Reshaping an antibody against a bacterial zinc-finger protein

The surface this antibody covers combines short strands, a histidine- and proline-rich loop, and both ends of the target's chain. It belongs to a zinc-finger domain-containing protein from Alphaproteobacteria, and it offers aromatic rings, acidic side chains and exposed backbone.

Target sequence: MAGHPIPHFSNDAGHSTITVGVKEFMCVGANPPHDHPHVYLDMGDEPEIVCGYCSTLYRYDAALRADETRPEGCLFAAAA

Starting antibody, heavy and light variable domains: VH: EVKLEESGGGLVQPGGSMKLSCAASGFPHNSYMIDWVRQSPEKGLEWVAEIIKRKKGDAIHYAESVKGRFTVSRDDSKSSVYLQMNSLRAEDTGIYYCSGEDGWYWGQGTLVTVSA VL: QVVLTQSPGIMSASPGEKVTITCSASSSVYLMYWFQQKPGTSPKLWIYSASILVSGVPARFRGSGSGTSYSLTISRMEAEDAATYYCQQDDYDSATFGGGTKLEIK

A model of the two together, with the target as the first chain:
Amino acid sequence: MAGHPIPHFSNDAGHSTITVGVKEFMCVGANPPHDHPHVYLDMGDEPEIVCGYCSTLYRYDAALRADETRPEGCLFAAAA
Amino acid sequence: EVKLEESGGGLVQPGGSMKLSCAASGFPHNSYMIDWVRQSPEKGLEWVAEIIKRKKGDAIHYAESVKGRFTVSRDDSKSSVYLQMNSLRAEDTGIYYCSGEDGWYWGQGTLVTVSA
Amino acid sequence: QVVLTQSPGIMSASPGEKVTITCSASSSVYLMYWFQQKPGTSPKLWIYSASILVSGVPARFRGSGSGTSYSLTISRMEAEDAATYYCQQDDYDSATFGGGTKLEIK
Repeated sequence: MAGHPIPHFSNDAGHSTITVGVKEFMCVGANPPHDHPHVYLDMGDEPEIVCGYCSTLYRYDAALRADETRPEGCLFAAAA
Repeated sequence: EVKLEESGGGLVQPGGSMKLSCAASGFPHNSYMIDWVRQSPEKGLEWVAEIIKRKKGDAIHYAESVKGRFTVSRDDSKSSVYLQMNSLRAEDTGIYYCSGEDGWYWGQGTLVTVSA
Repeated sequence: QVVLTQSPGIMSASPGEKVTITCSASSSVYLMYWFQQKPGTSPKLWIYSASILVSGVPARFRGSGSGTSYSLTISRMEAEDAATYYCQQDDYDSATFGGGTKLEIK
């Protein structure tokens, strides 16, 4: 809600793995109507985390920007 | 399923103290974001504070109106988040909610009345 | 800090009328949310990311806007849409709500 704006990522295309440039983010699942409740994910010291709702595996790569994903296009739009 | 339930509200005099509890369970991960939000007829909804349970240490933020008077804490053994409110003022009167994960989850609220 | 100004503060609409509620921000916002609240109940997340309806929200609702100007629109008012609507934004060290818009059925 407040005090910690972080990227939101989605997996509308159904990728098994999404590589991201941050260790803290929100997963939103797929686009509506296949979204799930937004969930805060925190890798901590680990290089990866699995979303408990949609089972997407997120992996960290420090070479990526905070708004970048591999495959491309998994950044959920924060504003219109 | 995430479940949030507030408790601990009641009547208190100005300058007094009160501690609210938010019983929080059902998060799919060990980390979470929980916010305290209050509501009054005069101001509507007003954000109060946030705790982010992080593996590298909690992040806690406060609204300017409550800094120095309110403290957020948590106790994992009780699956609970707390709001300690000190030096209470009449303008702190309202229904206090705990809310989680981008406002996706809300408790039913607990009423705090600060009145002489 | 960002100030959100909702307009109008209160309005009435007949069934079938188009309703538009606005939310102006004092500076550009990162994420804009809308909440619906009926008397005696907790707020519900209604729209997130300015324009995405929460699952179960009727398709007659629409969110739009960017930068400092946002709106919630109901294409055809239904009696069940009578509620108070709040916009809410996130900032790095705070969040703010608009003052609310009370929408009544005529």

All structures and binding effects here are computed predictions, not measurements. Numbering is sequential along each chain, and each design is built on the baseline, the best one so far.

The first replacement is heavy Trp104Tyr, and the takeaway is that predicted binding holds steady. Either ring in this CDR-H3 position rests against target Pro37 and His38, so the smaller aromatic seems sufficient. The baseline keeps tryptophan.

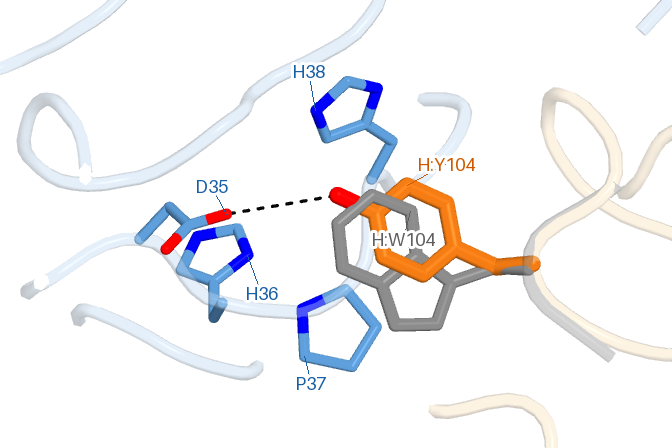
Heavy Trp104Tyr beside target Pro37 and His38, with the old side chain gray, the new one orange and target residues blue. Only one of the repeated predictions is pictured each time, with dashes for its possible hydrogen bonds; the text follows the consensus of the predictions, so the two can differ.

Relative to the baseline, heavy Met33Phe with heavy Gly103Ser strengthens the predicted association. In CDR-H1, methionine touches target Ile6, Met26 and Tyr40, whereas phenylalanine meets His4 and Tyr40. Heavy position 103 only grazes target Met1 either way. Pairing rings may help, but neither replacement is tested alone. Both are carried forward.

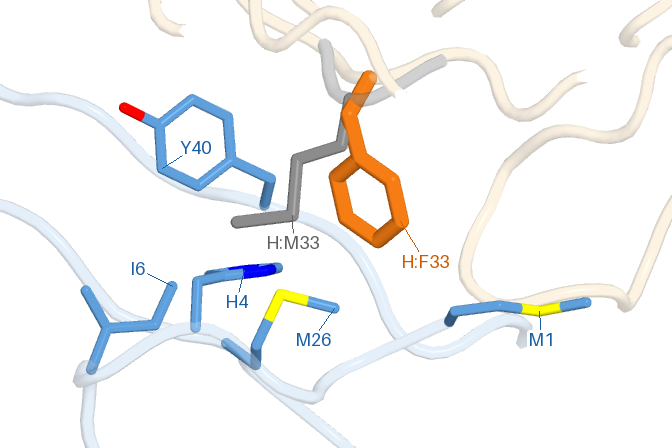
Heavy Met33Phe among target His4, Ile6, Met26 and Tyr40.

With light Leu31Phe, the antibody is expected to grip about the same. The CDR-L1 leucine brushes target His8 and Ala77, while phenylalanine settles against His4 and His8. The closer contact brings no evident advantage, and leucine stays.

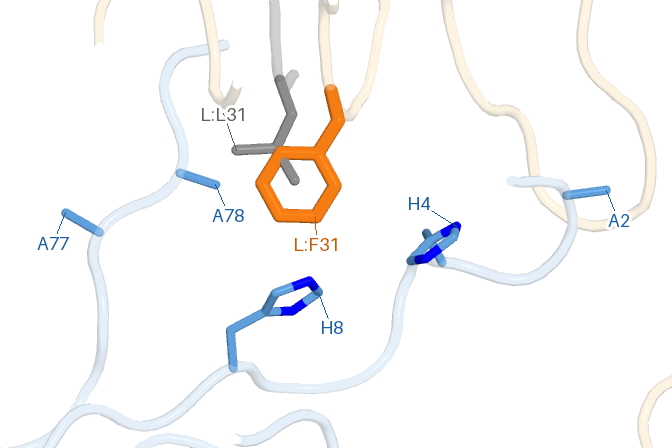
Light Leu31Phe near target His4, His8 and Ala77.

Taken on its own, light Asp90Ile appears to strongly disfavor modelled binding. Both CDR-L3 side chains touch target Met1, but isoleucine gives up contact with target Gly3, including a hydrogen bond to its backbone. A polar group probably suits this chain end better than a branched hydrocarbon. Aspartate remains.

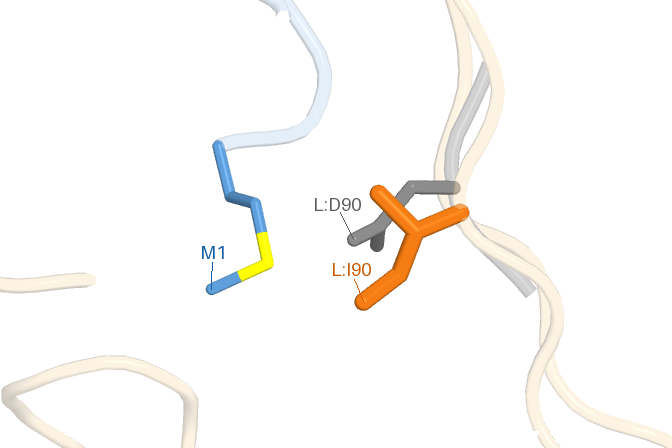
Light Asp90Ile beside target Met1, with the old binder laid onto the new pose.

When heavy Phe33Tyr, Glu50His and Ile52Ser are introduced, predicted binding is greatly weakened. Beforehand, the phenylalanine and isoleucine both lean on target Tyr40, and the glutamate skims target Met1. The altered antibody cannot be placed reliably, so no new contacts explain the loss. The baseline stands.

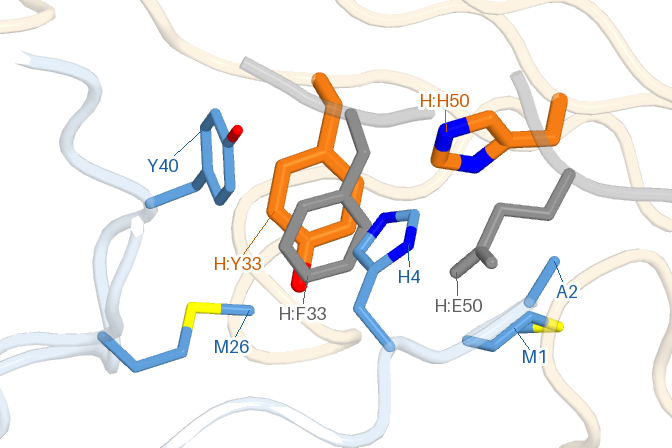
Heavy Phe33Tyr and Glu50His with target Met1, His4 and Tyr40.

For heavy Asn30Asp with light Tyr30Phe and Tyr92Ser, the takeaway is that predicted binding improves. Light Phe30 loses the tyrosine's hydrogen bond to the target Ala78 backbone but still lies along the alanine tail, a reasonable home for a nonpolar ring. Light Ser92 loosens contact with target Pro5, and heavy position 30 has no steady partner either way. Heavy Glu50 also gains a hydrogen bond to the target Ala2 backbone. Credit cannot be divided, and all three enter the baseline.

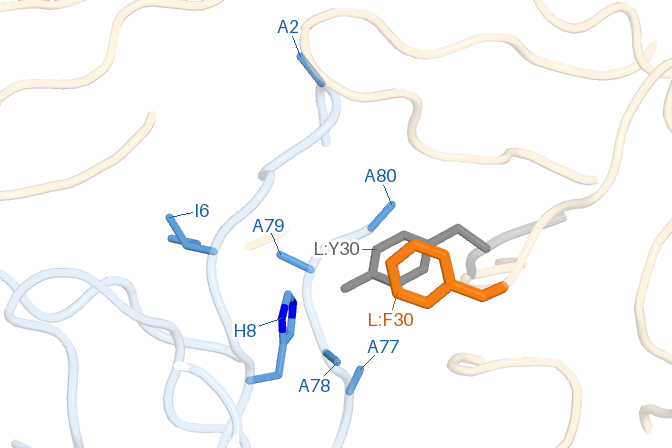
Light Tyr30Phe alongside target Ala77 through Ala80.

Compared with that baseline, heavy Phe33Lys and Glu50Leu plus light Ser92Tyr sharply weaken the computed association. Lysine all but abandons the ring's contacts with target His4, Met26 and Tyr40. Leucine cannot make the glutamate's hydrogen bonds to target Ala2 and His4, and light position 92 stays marginal. Either heavy-chain loss could be responsible, and nothing is kept.

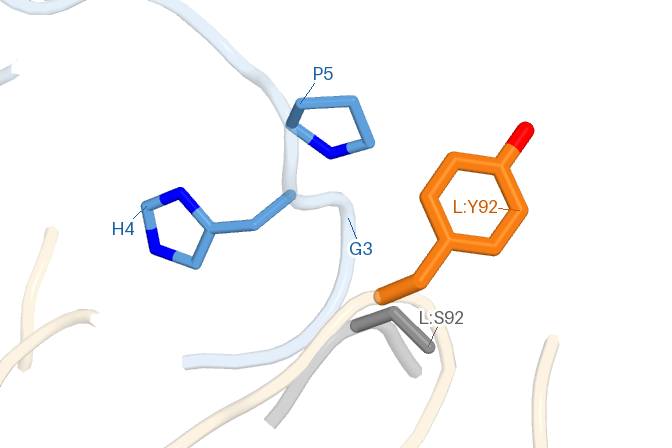
Light Ser92Tyr near target Gly3, His4 and Pro5.

With heavy Tyr105Asp, the antibody is predicted to grip better. The CDR-H3 tyrosine rests on target Pro37, while aspartate has no lasting contact. Nearby, heavy Glu101 gains packing against target Tyr40 and a hydrogen bond to its backbone. The benefit may be indirect, with a smaller side chain letting the loop settle differently. This becomes the baseline.

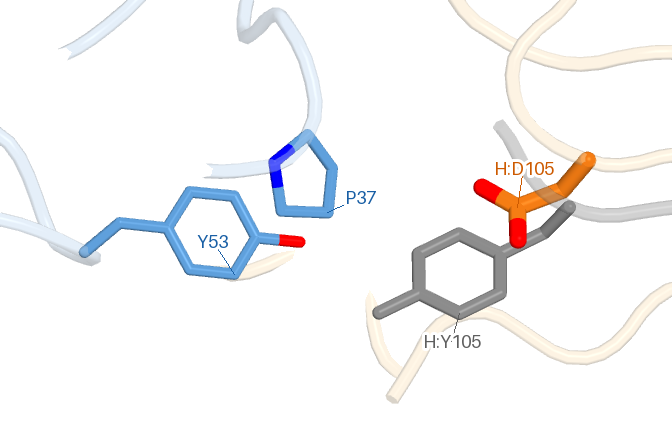
Heavy Tyr105Asp with target Pro37 and Tyr53.

By itself, light Leu31Ser appears neutral for predicted binding. Serine drops the leucine's contact with target His8. Since phenylalanine also makes little difference, this position probably contributes little. Leucine is retained.

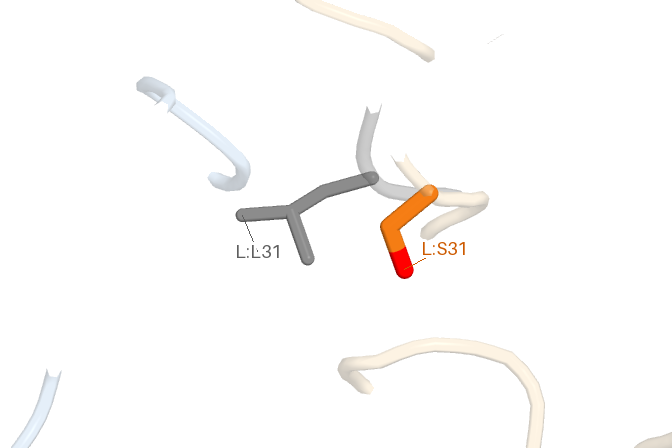
Light Leu31Ser, with the old binder laid onto the new pose and no target residue close enough to draw.

When heavy Lys55Ser and Glu101Tyr arrive with light Ser92Gln, modelled binding is much weaker. Heavy Ser55 still bonds to target Asp42 but no longer reaches Gly44. Heavy Tyr101 trades the bond to the target Tyr40 backbone for contact with His4 and Met26, while light Gln92 meets target Pro5. The added packing apparently cannot repay the losses, and the design is set aside.

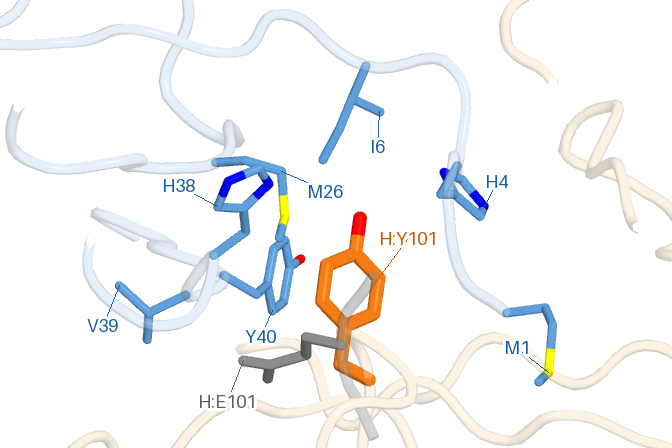
Heavy Glu101Tyr among target His4, Met26 and Tyr40.

The takeaway for heavy Pro28Leu and Arg54Lys with light Ser94Thr is that computed binding holds steady. Leucine keeps target Gly52 and Tyr53 but loses Val39, and threonine sheds only faint contacts. Lysine preserves the salt bridge to target Glu24, suggesting that either positive side chain serves. The baseline is unchanged.

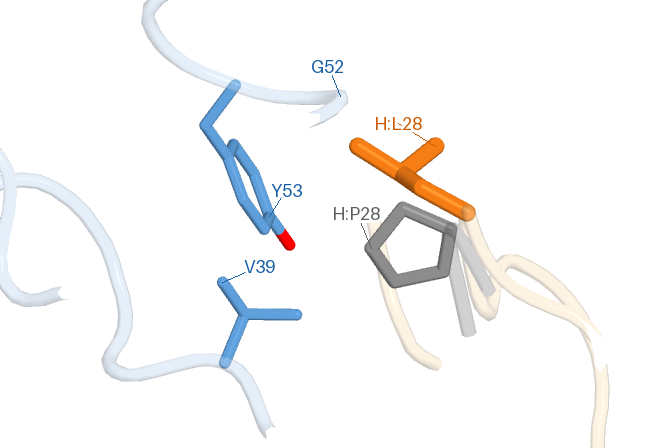
Heavy Pro28Leu beside target Val39, Gly52 and Tyr53.

Relative to the baseline, heavy Ser31Asp with light Ser49Leu weakens the predicted association. Heavy Ser31 hydrogen-bonds to target Asp42, whereas aspartate puts two negative charges close together. In CDR-L2, leucine loses the serine's contact with target Phe76. Repulsion and lost packing are both plausible causes, and both serines stay.

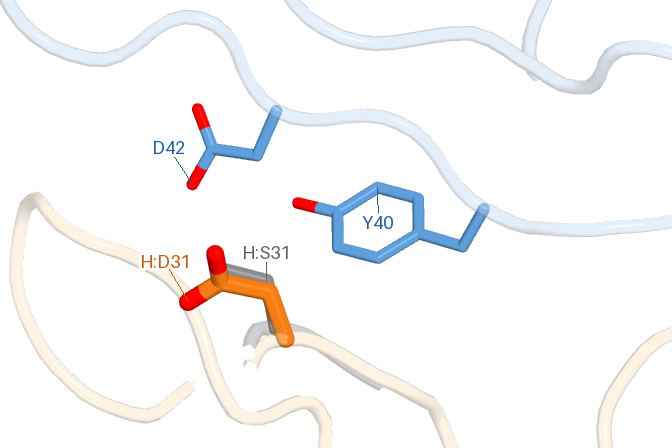
Heavy Ser31Asp next to target Tyr40 and Asp42.

With heavy Lys55Arg, heavy Trp104Ala and light Phe30Tyr, the expected grip is far worse. Arginine keeps the lysine's contacts and adds a bond to the target Met43 backbone. Alanine, however, loses target Pro37 and His38, and light Tyr30 leaves target His8 and most of the alanine tail. The diminished ring contacts are the likelier culprits. None is adopted.

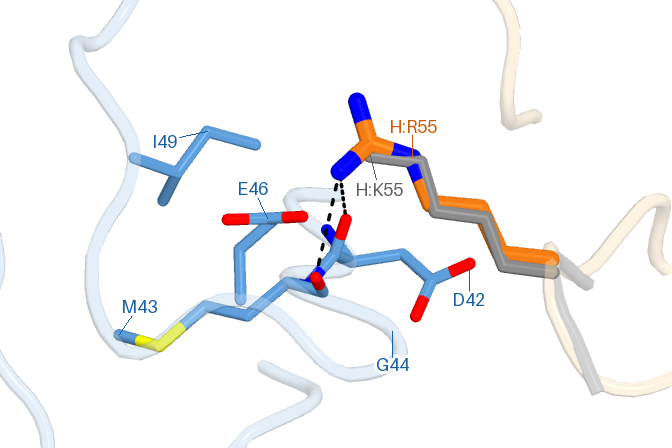
Heavy Lys55Arg beside target Asp42, Met43 and Gly44.

Taken together, heavy Asp35Leu and light Ile52Thr appear to strongly disfavor predicted binding. Leucine loses the aspartate's contact with target Met1, which also parts from heavy Val37 and light Ala95. The smaller, more polar threonine keeps target Pro32 but loses Phe76. Either disruption could matter, and the baseline stands.

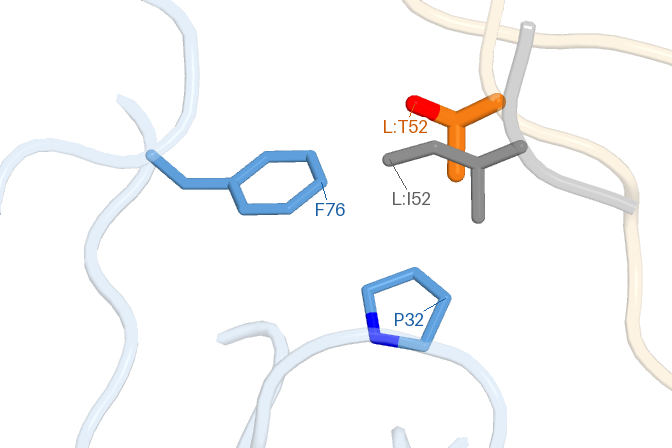
Light Ile52Thr with target Pro32 and Phe76.

When heavy Pro28Phe, heavy Phe33Tyr and light Ala95Thr are introduced, computed binding falls steeply. Heavy Phe28 loses target Val39, though leucine there does so in a neutral design. Heavy Tyr33 still meets target Tyr40, while light Thr95 keeps target Ala2 but loses Met1. Disturbing that chain end may be costly, although the contacts do not settle it. The replacements are dropped.

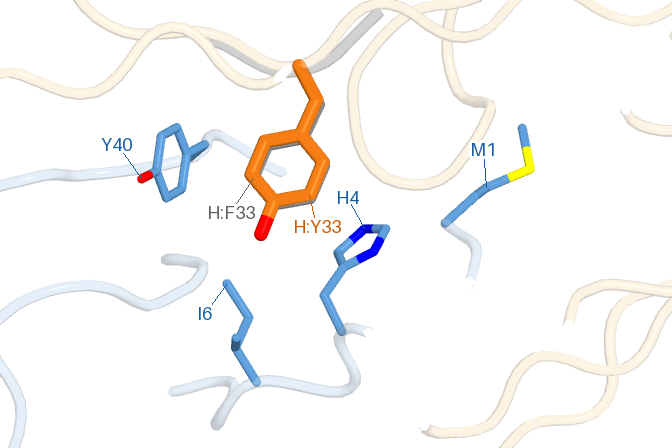
Heavy Phe33Tyr near target His4, Ile6 and Tyr40.

For heavy Ser103Ala, the takeaway is that predicted binding holds steady. Both side chains only graze target Met1, so the hydroxyl seems dispensable. Serine stays.

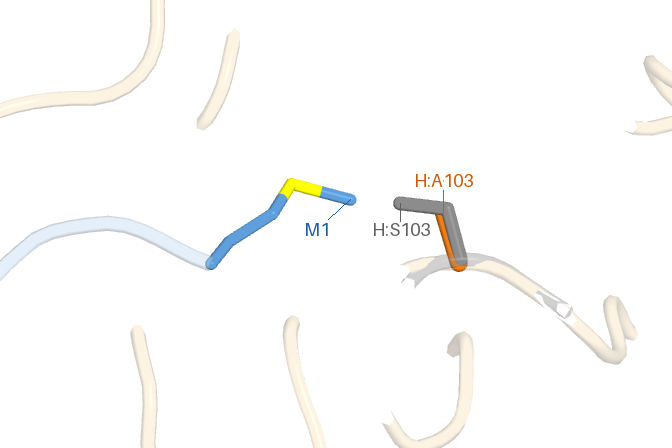
Heavy Ser103Ala beside target Met1.

The best design overall carries heavy Asn30Asp, Met33Phe, Gly103Ser and Tyr105Asp, plus light Tyr30Phe and Tyr92Ser. Its interface is confidently modelled, and it is predicted to bind far better than the start.

Final sequence: VH: EVKLEESGGGLVQPGGSMKLSCAASGFPHDSYFIDWVRQSPEKGLEWVAEIIKRKKGDAIHYAESVKGRFTVSRDDSKSSVYLQMNSLRAEDTGIYYCSGEDSWDWGQGTLVTVSA VL: QVVLTQSPGIMSASPGEKVTITCSASSSVFLMYWFQQKPGTSPKLWIYSASILVSGVPARFRGSGSGTSYSLTISRMEAEDAATYYCQQDDSDSATFGGGTKLEIK

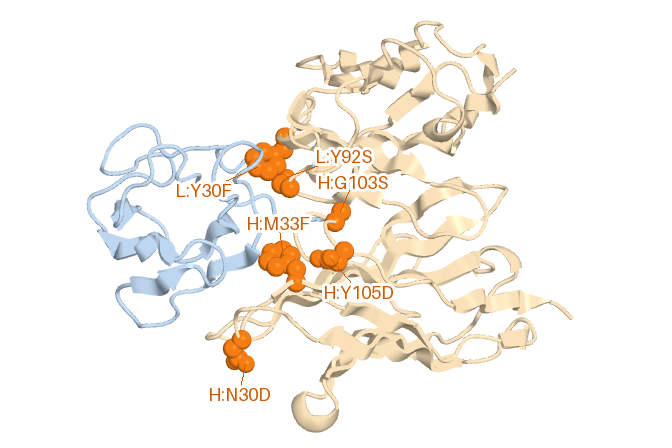
The final complex, with the target pale blue, the binder pale orange and side chains that differ from the start as orange spheres.

The predictions favor a binder that encloses target Met1 and Ala2 with acidic groups at light Asp90 and heavy Asp35 and Glu50, alongside nonpolar heavy Val37 and Trp47 and small light Ala95. They also favor rings at three sites: heavy Phe33 against target Tyr40, tryptophan or tyrosine at heavy 104 against target Pro37 and His38, and light Phe30 along the alanine tail. Along the strands, the favored design pairs heavy Glu101 with the target Tyr40 backbone, heavy Ser31 and Lys55 with target Asp42, and a positive charge at heavy 54 with target Glu24. Aspartate is preferred to tyrosine at heavy 105, while light 31 is permissive.

The same predictions argue against hydrophobic replacements for the acids around target Met1, a negative charge facing target Asp42, and removing the rings at heavy 33 and 104. Of those warnings, only light Asp90Ile rests on a single replacement, so the rest remain inferences from combined changes.